User: A tyrosine flanked by hydrophobic side chains marks the strand where my minibinder meets its target, a helveticin J family class III bacteriocin from Lactobacillus.

Target sequence: MNSVQGYDLDNQGDIYISSQKSPDLEKKYYHKEILKIPYYSRDINTSSQWPRVNLSHPQIIDIHNLHSEVEGIQIIGENHCYLTVAYHGWSGEKPKTTLNMIYEIEWD

Starting binder: KKKLLRLRILYVEVDVDDDDDEDELEEIEENVQEFFEKLGSSPEIGNGKIKPASPDSTDFIVD

Modelled complex:
């Protein structure tokens, strides 16, 4: 089950959700995605068809030795957003210092 | 289904915690510098400040 971190709508009423799954602390892995719920397809029975953008691959937003968590999202156009990602130490570990980044993301 | 994703860093803020010593902060700065370089950015890092250069967007193929 993905946890909702933030959401916003575009001008067509499509809902975009930044979400992540519970971390696998042994593998230091954290599934992260942007889910799109189209305006005319909001029935939960069609949820498997909702488009998703997978951000989980380590080459995209992960920083070595830091735990990345997707947070807020603000839609600025269709499939076009600002995304806030927080970075900190893994649970019970240093560093305690945090980073916050705002990305501009666009996908097709 | 593969998608083309374009990504650009707009803003970086560091919230330094007094519990971290200098060695831990240096490791963070090194790892952040490597990340920025991967994205074609050359950040100025020091004294807890990180600022992006004028980065171009980076393209990824994602699921």
């Amino acid at each position: 089950m993905n946890s909702v971190q933030g959401y916003d709508l575009d001008n067509q009423g499509d809902i975009y959700i930044s979400s992540q799954k519970s971390p696998d602390l042994e593998k230091k892995y954290y599934h992260k995605e942007i889910l799109k719920i189209p305006y005319y397809s909001r029935d939960i029975n069609t949820s498997s068809q909702w488009p998703r953008v997978n951000l989980s691959h380590p080459q995209i937003i992960d920083i070595h030795n830091l735990h990345s968590e997707v947070e807020g999202i603000q839609i600025i156009g269709e499939n076009h957003c600002y995304l806030t990602v927080a970075y900190h130490g893994w649970s019970g570990e240093k560093p305690k210092t945090t980073l916050n980044m705002i990305y501009e993301i666009e996908w097709d | 289904k593969k998608k083309l994703l374009r990504l650009r860093i707009l803003y970086v803020e560091v919230d330094v915690d007094d519990d971290d010593d200098e060695d831990e902060l240096e490791e963070i700065e090194e790892n952040v510098q490597e990340f920025f370089e991967k994205l074609g950015s050359s950040p100025e890092i020091g004294n807890g400040k990180i600022k992006p250069a004028s980065p171009d967007s980076t393209d990824f193929i994602v699921d």

How do they fit together?

Model: The structures are computed, and every binding outcome is a prediction drawn from them rather than a measurement. The binder's first strand pairs with the target's strand carrying that tyrosine, Tyr103, while a binder loop and helix lie against neighboring target loops. Each variant is built on and compared with the best design so far, the reference.

User: What about Val14→Leu + Lys38→Arg? Val14 touches target Leu99, and Lys38 hydrogen-bonds to the target's Gln59 backbone.

Model: The modelled interaction gets stronger, so this becomes the reference. Leu14 also reaches target Thr97, and Arg38 adds a bond to the target's Asp62 backbone. Longer reach may help at either position.

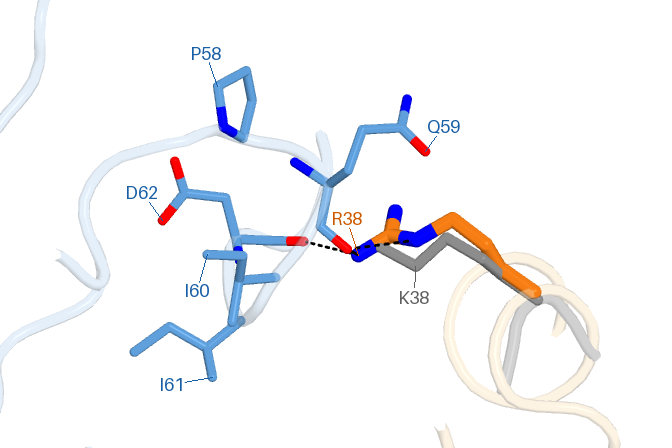
Lys38→Arg near target Gln59 and Asp62, with the old side chain gray, the new one orange and target residues blue. Throughout, dashed lines are the polar contacts of just the one model drawn; a bond that most other predictions lack is treated as absent in the text.

User: And Ile9→Pro + Glu13→Met? Ile9 rests against target Met101 and Tyr103; Glu13 pairs through its backbone with target Asn100.

Model: It comes out behind in the prediction. Met13 keeps the pairing, but Pro9 loses Met101. Proline, with its constrained backbone, probably suits this strand poorly.

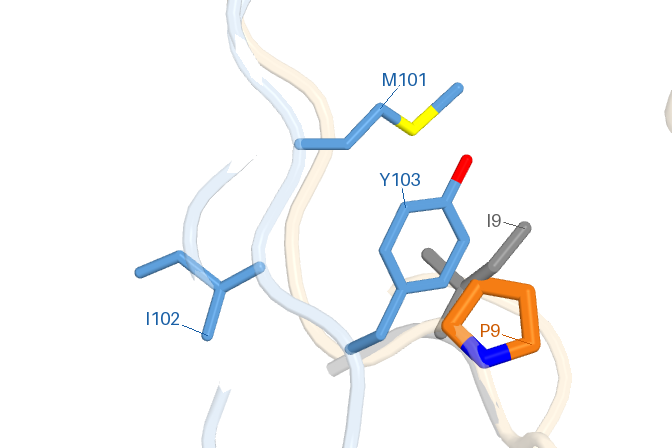
Ile9→Pro beside target Met101 and Tyr103.

User: Leu7→Val + Ile9→Trp + Leu10→Ile? Leu7 touches target Tyr103, Ile9 that ring and Met101, and Leu10 target Tyr82, Ile102 and Glu104.

Model: Predicted binding weakens. Val7 adds target Ile105 and Trp9 keeps its partners, but Ile10 loses Glu104 and binder Phe35 leaves Met101. The bulky tryptophan may crowd the helix.

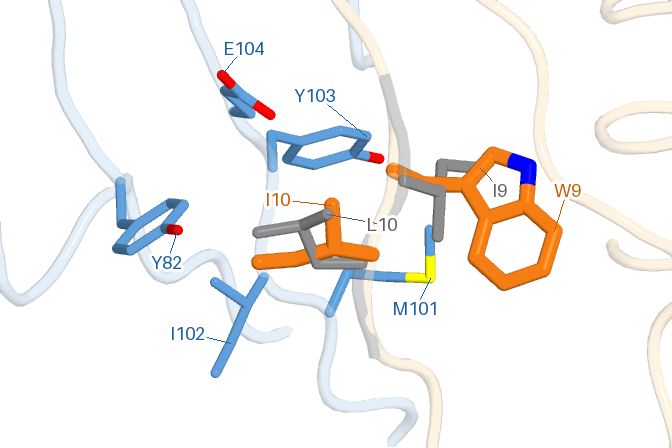
Leu10→Ile and Ile9→Trp with target Tyr82, Met101, Tyr103 and Glu104.

User: Leu4→Gln + Arg6→Tyr + Glu27→Lys? The first two bond through their backbones to target Asp108 and Glu106; Glu27 hydrogen-bonds to target Asn65.

Model: The modelled interaction gets weaker. Those backbone bonds survive, but Lys27 lets go of Asn65, and binder Glu24 loses its salt bridge to target Lys94. A looser helix could be responsible.

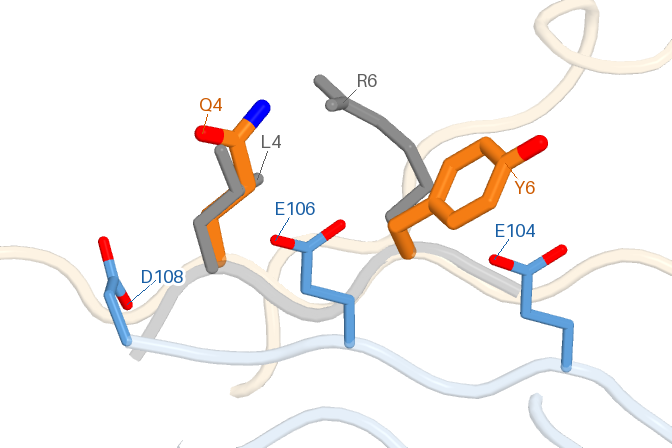
Leu4→Gln and Arg6→Tyr opposite target Asp108 and Glu106.

User: Lys3→Ile + Ile9→Val + Asn31→Asp? Lys3 and Asn31 bond to the backbones of target Arg52 and His64; Ile9 touches Met101 and Tyr103.

Model: The prediction is about level, so the reference stays. Both bonds go, but Ile3 settles against target Val53 and Trp107, perhaps compensating. Val9 keeps isoleucine's partners.

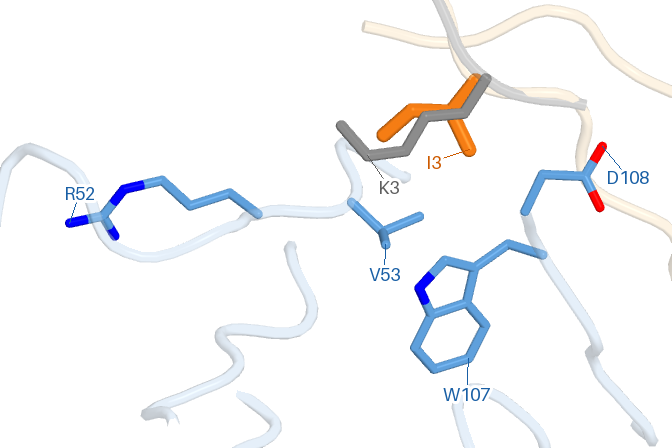
Lys3→Ile near target Arg52, Val53 and Trp107.

User: Asp20→Phe + Phe60→Trp? Asp20 hydrogen-bonds to target Lys96 and Thr97, and binder Phe60 lies against target Gln59 and Ile60.

Model: This variant falls behind in the prediction. Trp60 keeps its contacts, whereas Phe20 only grazes Lys96, and binder Asp17 and Asp19 lose their bonds to the target too. The carboxylate seems to organize this loop.

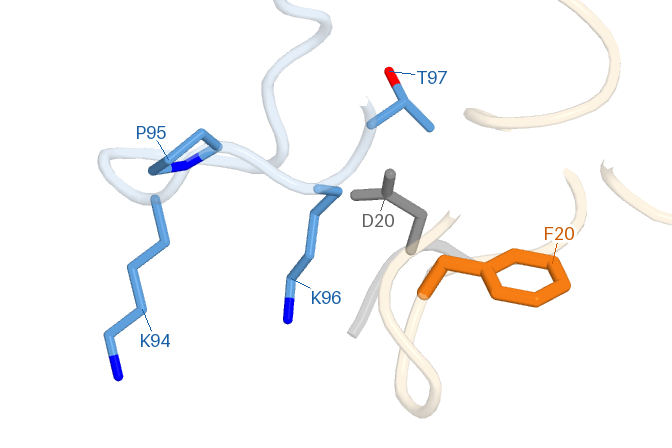
Asp20→Phe beside target Lys94, Pro95, Lys96 and Thr97.

User: Leu7→Asp + Glu13→Lys? Leu7 touches target Tyr103, and Glu13 pairs with target Asn100.

Model: The modelled interaction gets much weaker. Lys13 still pairs, but Asp7 makes only glancing contact, and binder Leu4 comes away from target Asp108. A charge among hydrophobic side chains is the likely cost.

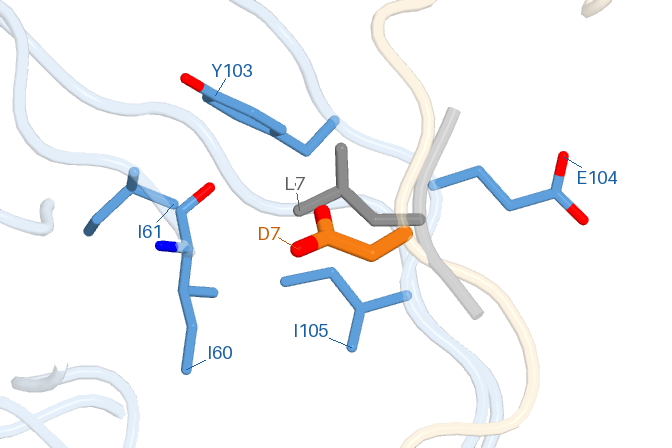
Leu7→Asp near target Ile60, Tyr103 and Ile105.

User: Leu4→Glu + Leu10→Met + Phe35→Trp? Leu4 bonds to target Asp108, Leu10 touches target Tyr82, Ile102 and Glu104, and Phe35 sits among target Ile61, Ile63, Met101 and Tyr103.

Model: It lands far behind in the prediction. Met10 keeps its partners, Glu4 puts a negative charge near Asp108, and Trp35 trades Ile61 for Ile60. Repulsion, excess bulk or both could explain it.

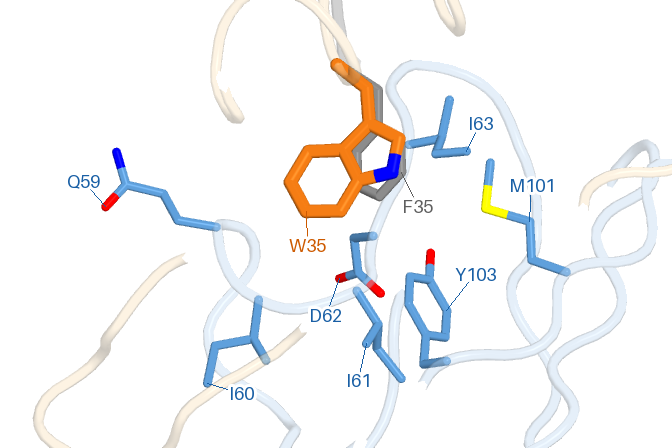
Phe35→Trp among target Ile60, Ile61, Ile63, Met101 and Tyr103.

User: Lys1→Ser + Val12→Ala + Phe35→Tyr? Lys1 has no lasting partner, Val12 touches target Met101, and Phe35 occupies that same hydrophobic pocket.

Model: This one comes out ahead in the prediction and is the new reference. Ser1 stays free and Ala12 keeps Met101. Tyr35 loses Met101 but hydrogen-bonds to target Tyr103 and the target's Ile60 backbone. Its hydroxyl plausibly helps, though this variant doesn't isolate it.

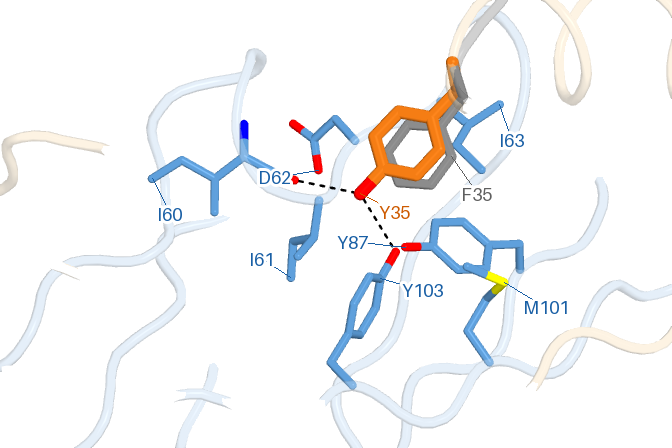
Phe35→Tyr with target Ile60, Ile61, Ile63 and Tyr103.

User: Asp15→Glu + Tyr35→Ala? Asp15 pairs with the target's Thr98 backbone, and Tyr35 makes those bonds in the pocket.

Model: Computed binding gets weaker. Glu15 adds a hydrogen bond to target Asn100, but Ala35 retains only target Ile63, probably leaving the pocket underfilled.

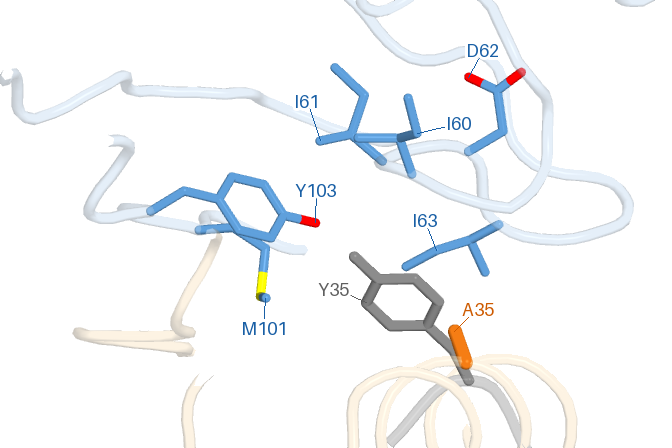
Tyr35→Ala among target Ile60, Ile61, Ile63 and Tyr103.

User: Lys3→Ile + Asp20→Met + Tyr35→Ala? Lys3 meets target Arg52 and Val53, Asp20 bonds to target Lys96 and Thr97, and Tyr35 fills the pocket.

Model: The variant trails the reference in the prediction. Ile3 gains target Trp107, but Met20 holds nothing, and Ala35 keeps only Ile63. Either loss could outweigh the gain.

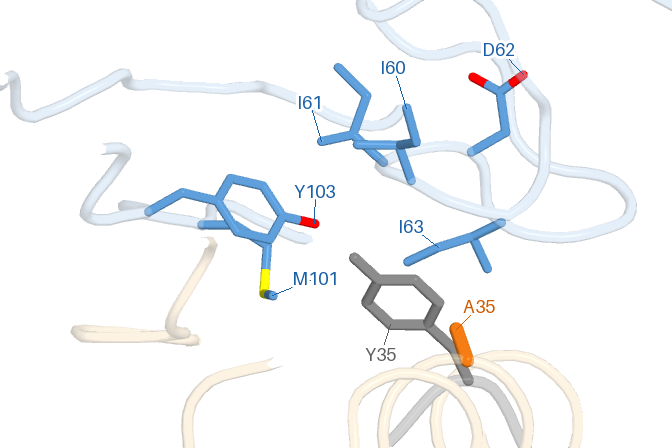
Tyr35→Ala near target Ile61, Ile63 and Tyr103.

User: Asp20→Met + Ile28→Val + Tyr35→Ala? Alongside those loop and pocket residues, Ile28 touches target Pro95 and Thr97.

Model: Here the modelled interaction weakens too. Val28 shifts to target Thr98, while Met20 and Ala35 shed the same contacts as before. A new salt bridge from binder Asp17 to target Lys96 apparently cannot make up for them.

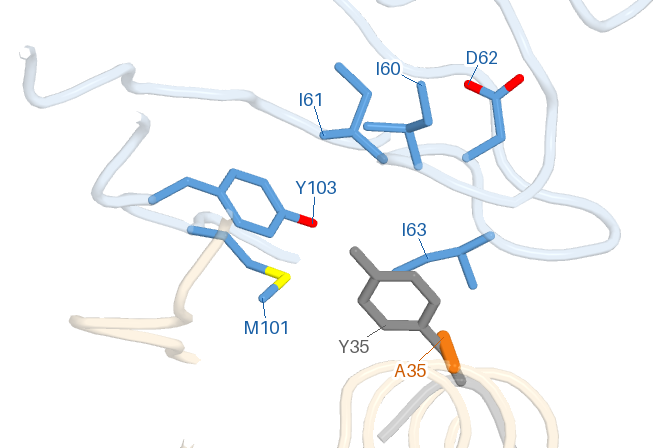
Tyr35→Ala with target Ile63, Met101 and Tyr103.

User: Ile9→Val + Asp15→Glu? Ile9 touches target Met101 and Tyr103; Asp15 pairs with target Thr98.

Model: Predicted binding is essentially unchanged, and neither substitution is kept. Val9 preserves the contacts, and Glu15 again reaches Asn100. That suggests the alanine was behind the setback with Asp15→Glu + Tyr35→Ala.

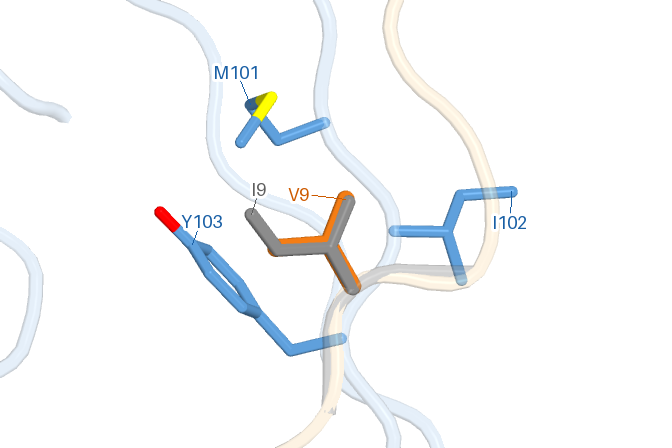
Ile9→Val beside target Met101 and Tyr103.

User: Arg8→Lys + Asp17→Thr + Ile50→Met? Arg8 forms a salt bridge with target Glu104, Asp17 meets target Lys96 and Thr97, and Ile50 brushes target Leu99.

Model: It comes out behind in the prediction. Thr17 and Met50 keep similar contacts, but Lys8 loses the salt bridge despite its charge. Arginine's longer, forked side chain may reach Glu104 better.

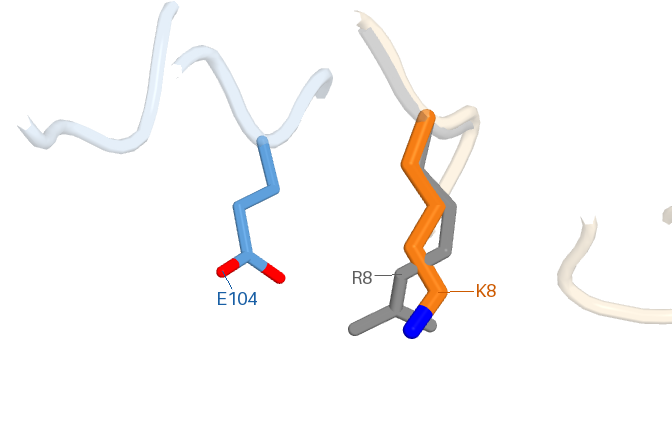
Arg8→Lys opposite target Glu104.

User: Ile9→Val + Asn47→Gly? Ile9 lies on target Met101 and Tyr103, while Asn47 has no stable target partner.

Model: The prediction hardly moves, and the reference stands. Val9 again covers both residues and Gly47 remains free, so a smaller branched side chain seems sufficient at position 9.

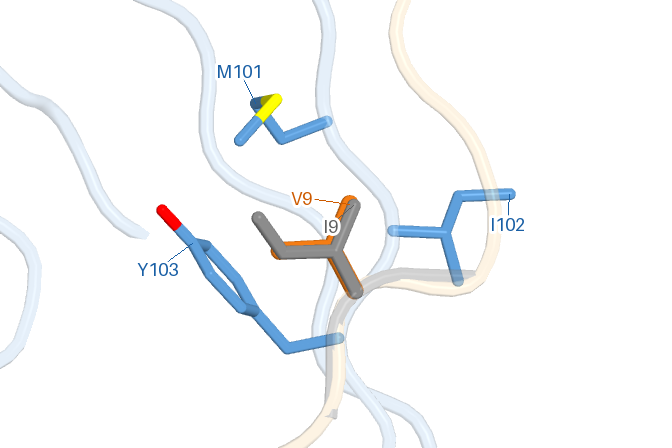
Ile9→Val against target Met101 and Tyr103.

User: Ile9→Gln + Glu13→Ser + Asp17→Val? Besides Ile9's hydrophobic contacts, Glu13 pairs with target Asn100, and Asp17 meets target Lys96 and Thr97.

Model: The modelled interaction gets weaker. Ser13 still pairs, but Gln9 loses Tyr103. Val17 bonds to the Lys96 backbone, while binder Asp19 and Asp20 lose some hold on that target loop. A polar residue at 9 and a disturbed loop are both plausible causes.

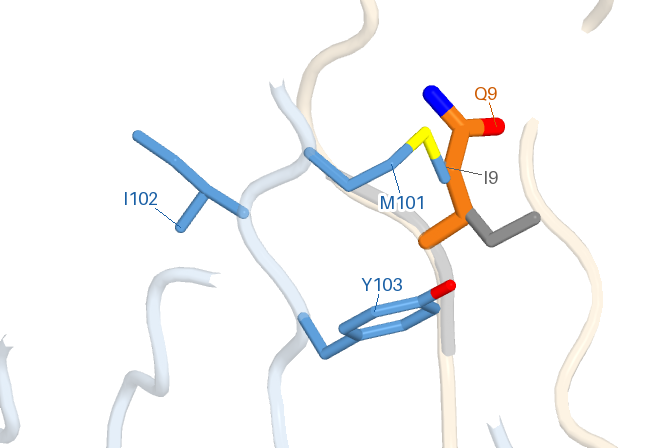
Ile9→Gln near target Met101 and Tyr103.

User: Lys3→Arg + Leu25→Tyr + Phe60→Ser? Lys3 meets target Arg52 and Val53, Leu25 grazes target Thr97, and Phe60 covers target Gln59 and Ile60.

Model: Predicted binding drops sharply. Arg3 and Tyr25 only skim the target, Ser60 loses contact, and binder Asp63 unpairs from target Asn54. Without the ring, the binder's tail probably loses its support.

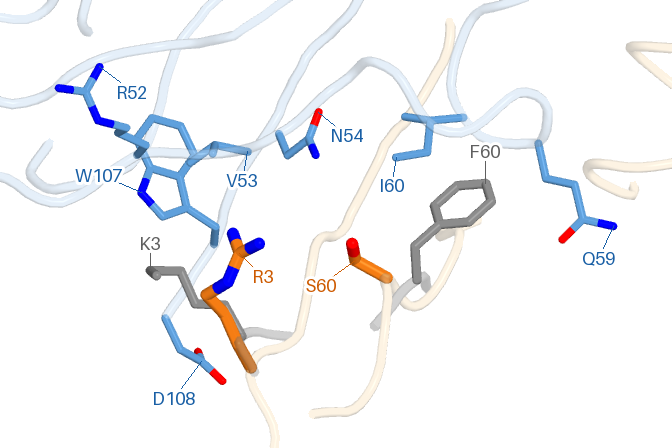
Lys3→Arg and Phe60→Ser near target Arg52, Asn54, Gln59 and Ile60.

User: Arg6→Gln + Arg8→Ile + Asp63→Gln? These binder residues pair with the backbones of target Glu106, Glu104 and Asn54 respectively, and Arg8 adds its salt bridge.

Model: This falls behind in the prediction. Gln6 and Ile8 stay paired, but the salt bridge disappears and Gln63 loses its bond. Removing positive charge opposite two glutamates likely contributes.

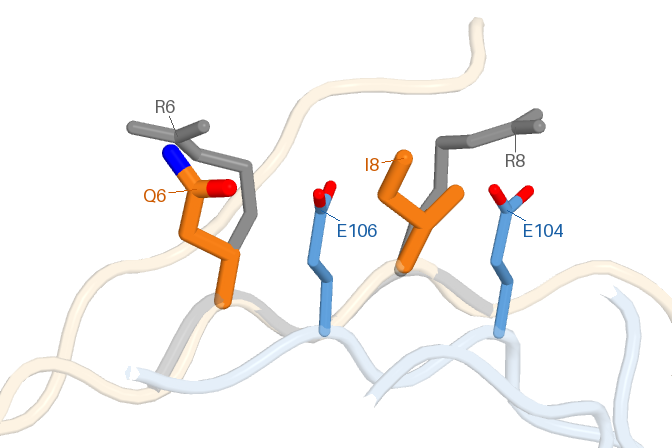
Arg8→Ile and Arg6→Gln opposite target Glu104 and Glu106.

User: Asp15→Glu + Glu34→Val? Asp15 pairs with target Thr98, and Glu34 makes no lasting target contact.

Model: The two designs are about even in the prediction, so the reference stays. Val34 remains free, and Glu15's bond to target Asn100 again brings no evident benefit.

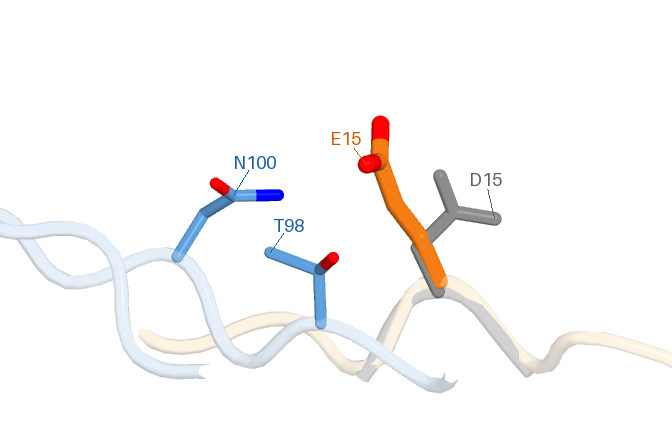
Asp15→Glu beside target Thr98 and Asn100.

User: Which design is best overall, and what does this target want?

Model: The best carries Val14→Leu + Lys38→Arg and Lys1→Ser + Val12→Ala + Phe35→Tyr. It comes out far ahead of the start in the prediction, with a confidently modelled interface.

Final binder: SKKLLRLRILYAELDVDDDDDEDELEEIEENVQEYFERLGSSPEIGNGKIKPASPDSTDFIVD

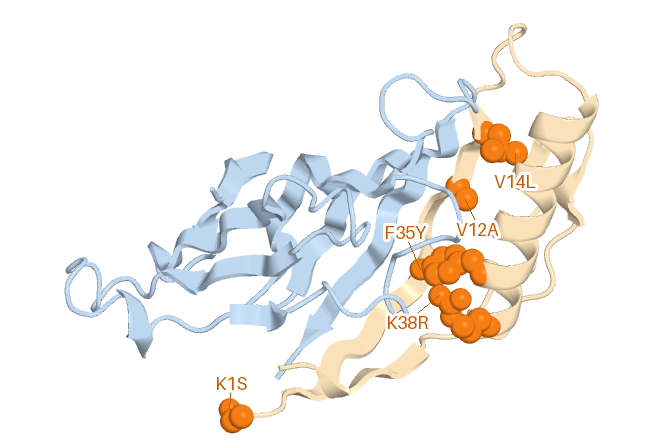
The final complex, with the target pale blue, the binder pale orange and the side chains that differ from the start as orange spheres.

The predictions favor a binder strand paired along the target from Thr98 to Asp108, with hydrophobic side chains at binder positions 7 and 10, isoleucine or valine at 9, and arginine at 8 facing target Glu104. On the helix they favor tyrosine at 35, which can both fill the pocket and hydrogen-bond to target Tyr103, and they support Arg38 together with Leu14. Binder Asp20 appears to secure the target's Lys96 and Thr97 loop, and an aromatic ring at binder position 60 covers target Gln59 and Ile60.

Most substitutions come in groups, so individual blame is uncertain. Still, the predictions argue against negative charge at binder positions 4 or 7, proline, tryptophan or glutamine at 9, hydrophobic replacements at 20, serine at 60, and either alanine or tryptophan at 35.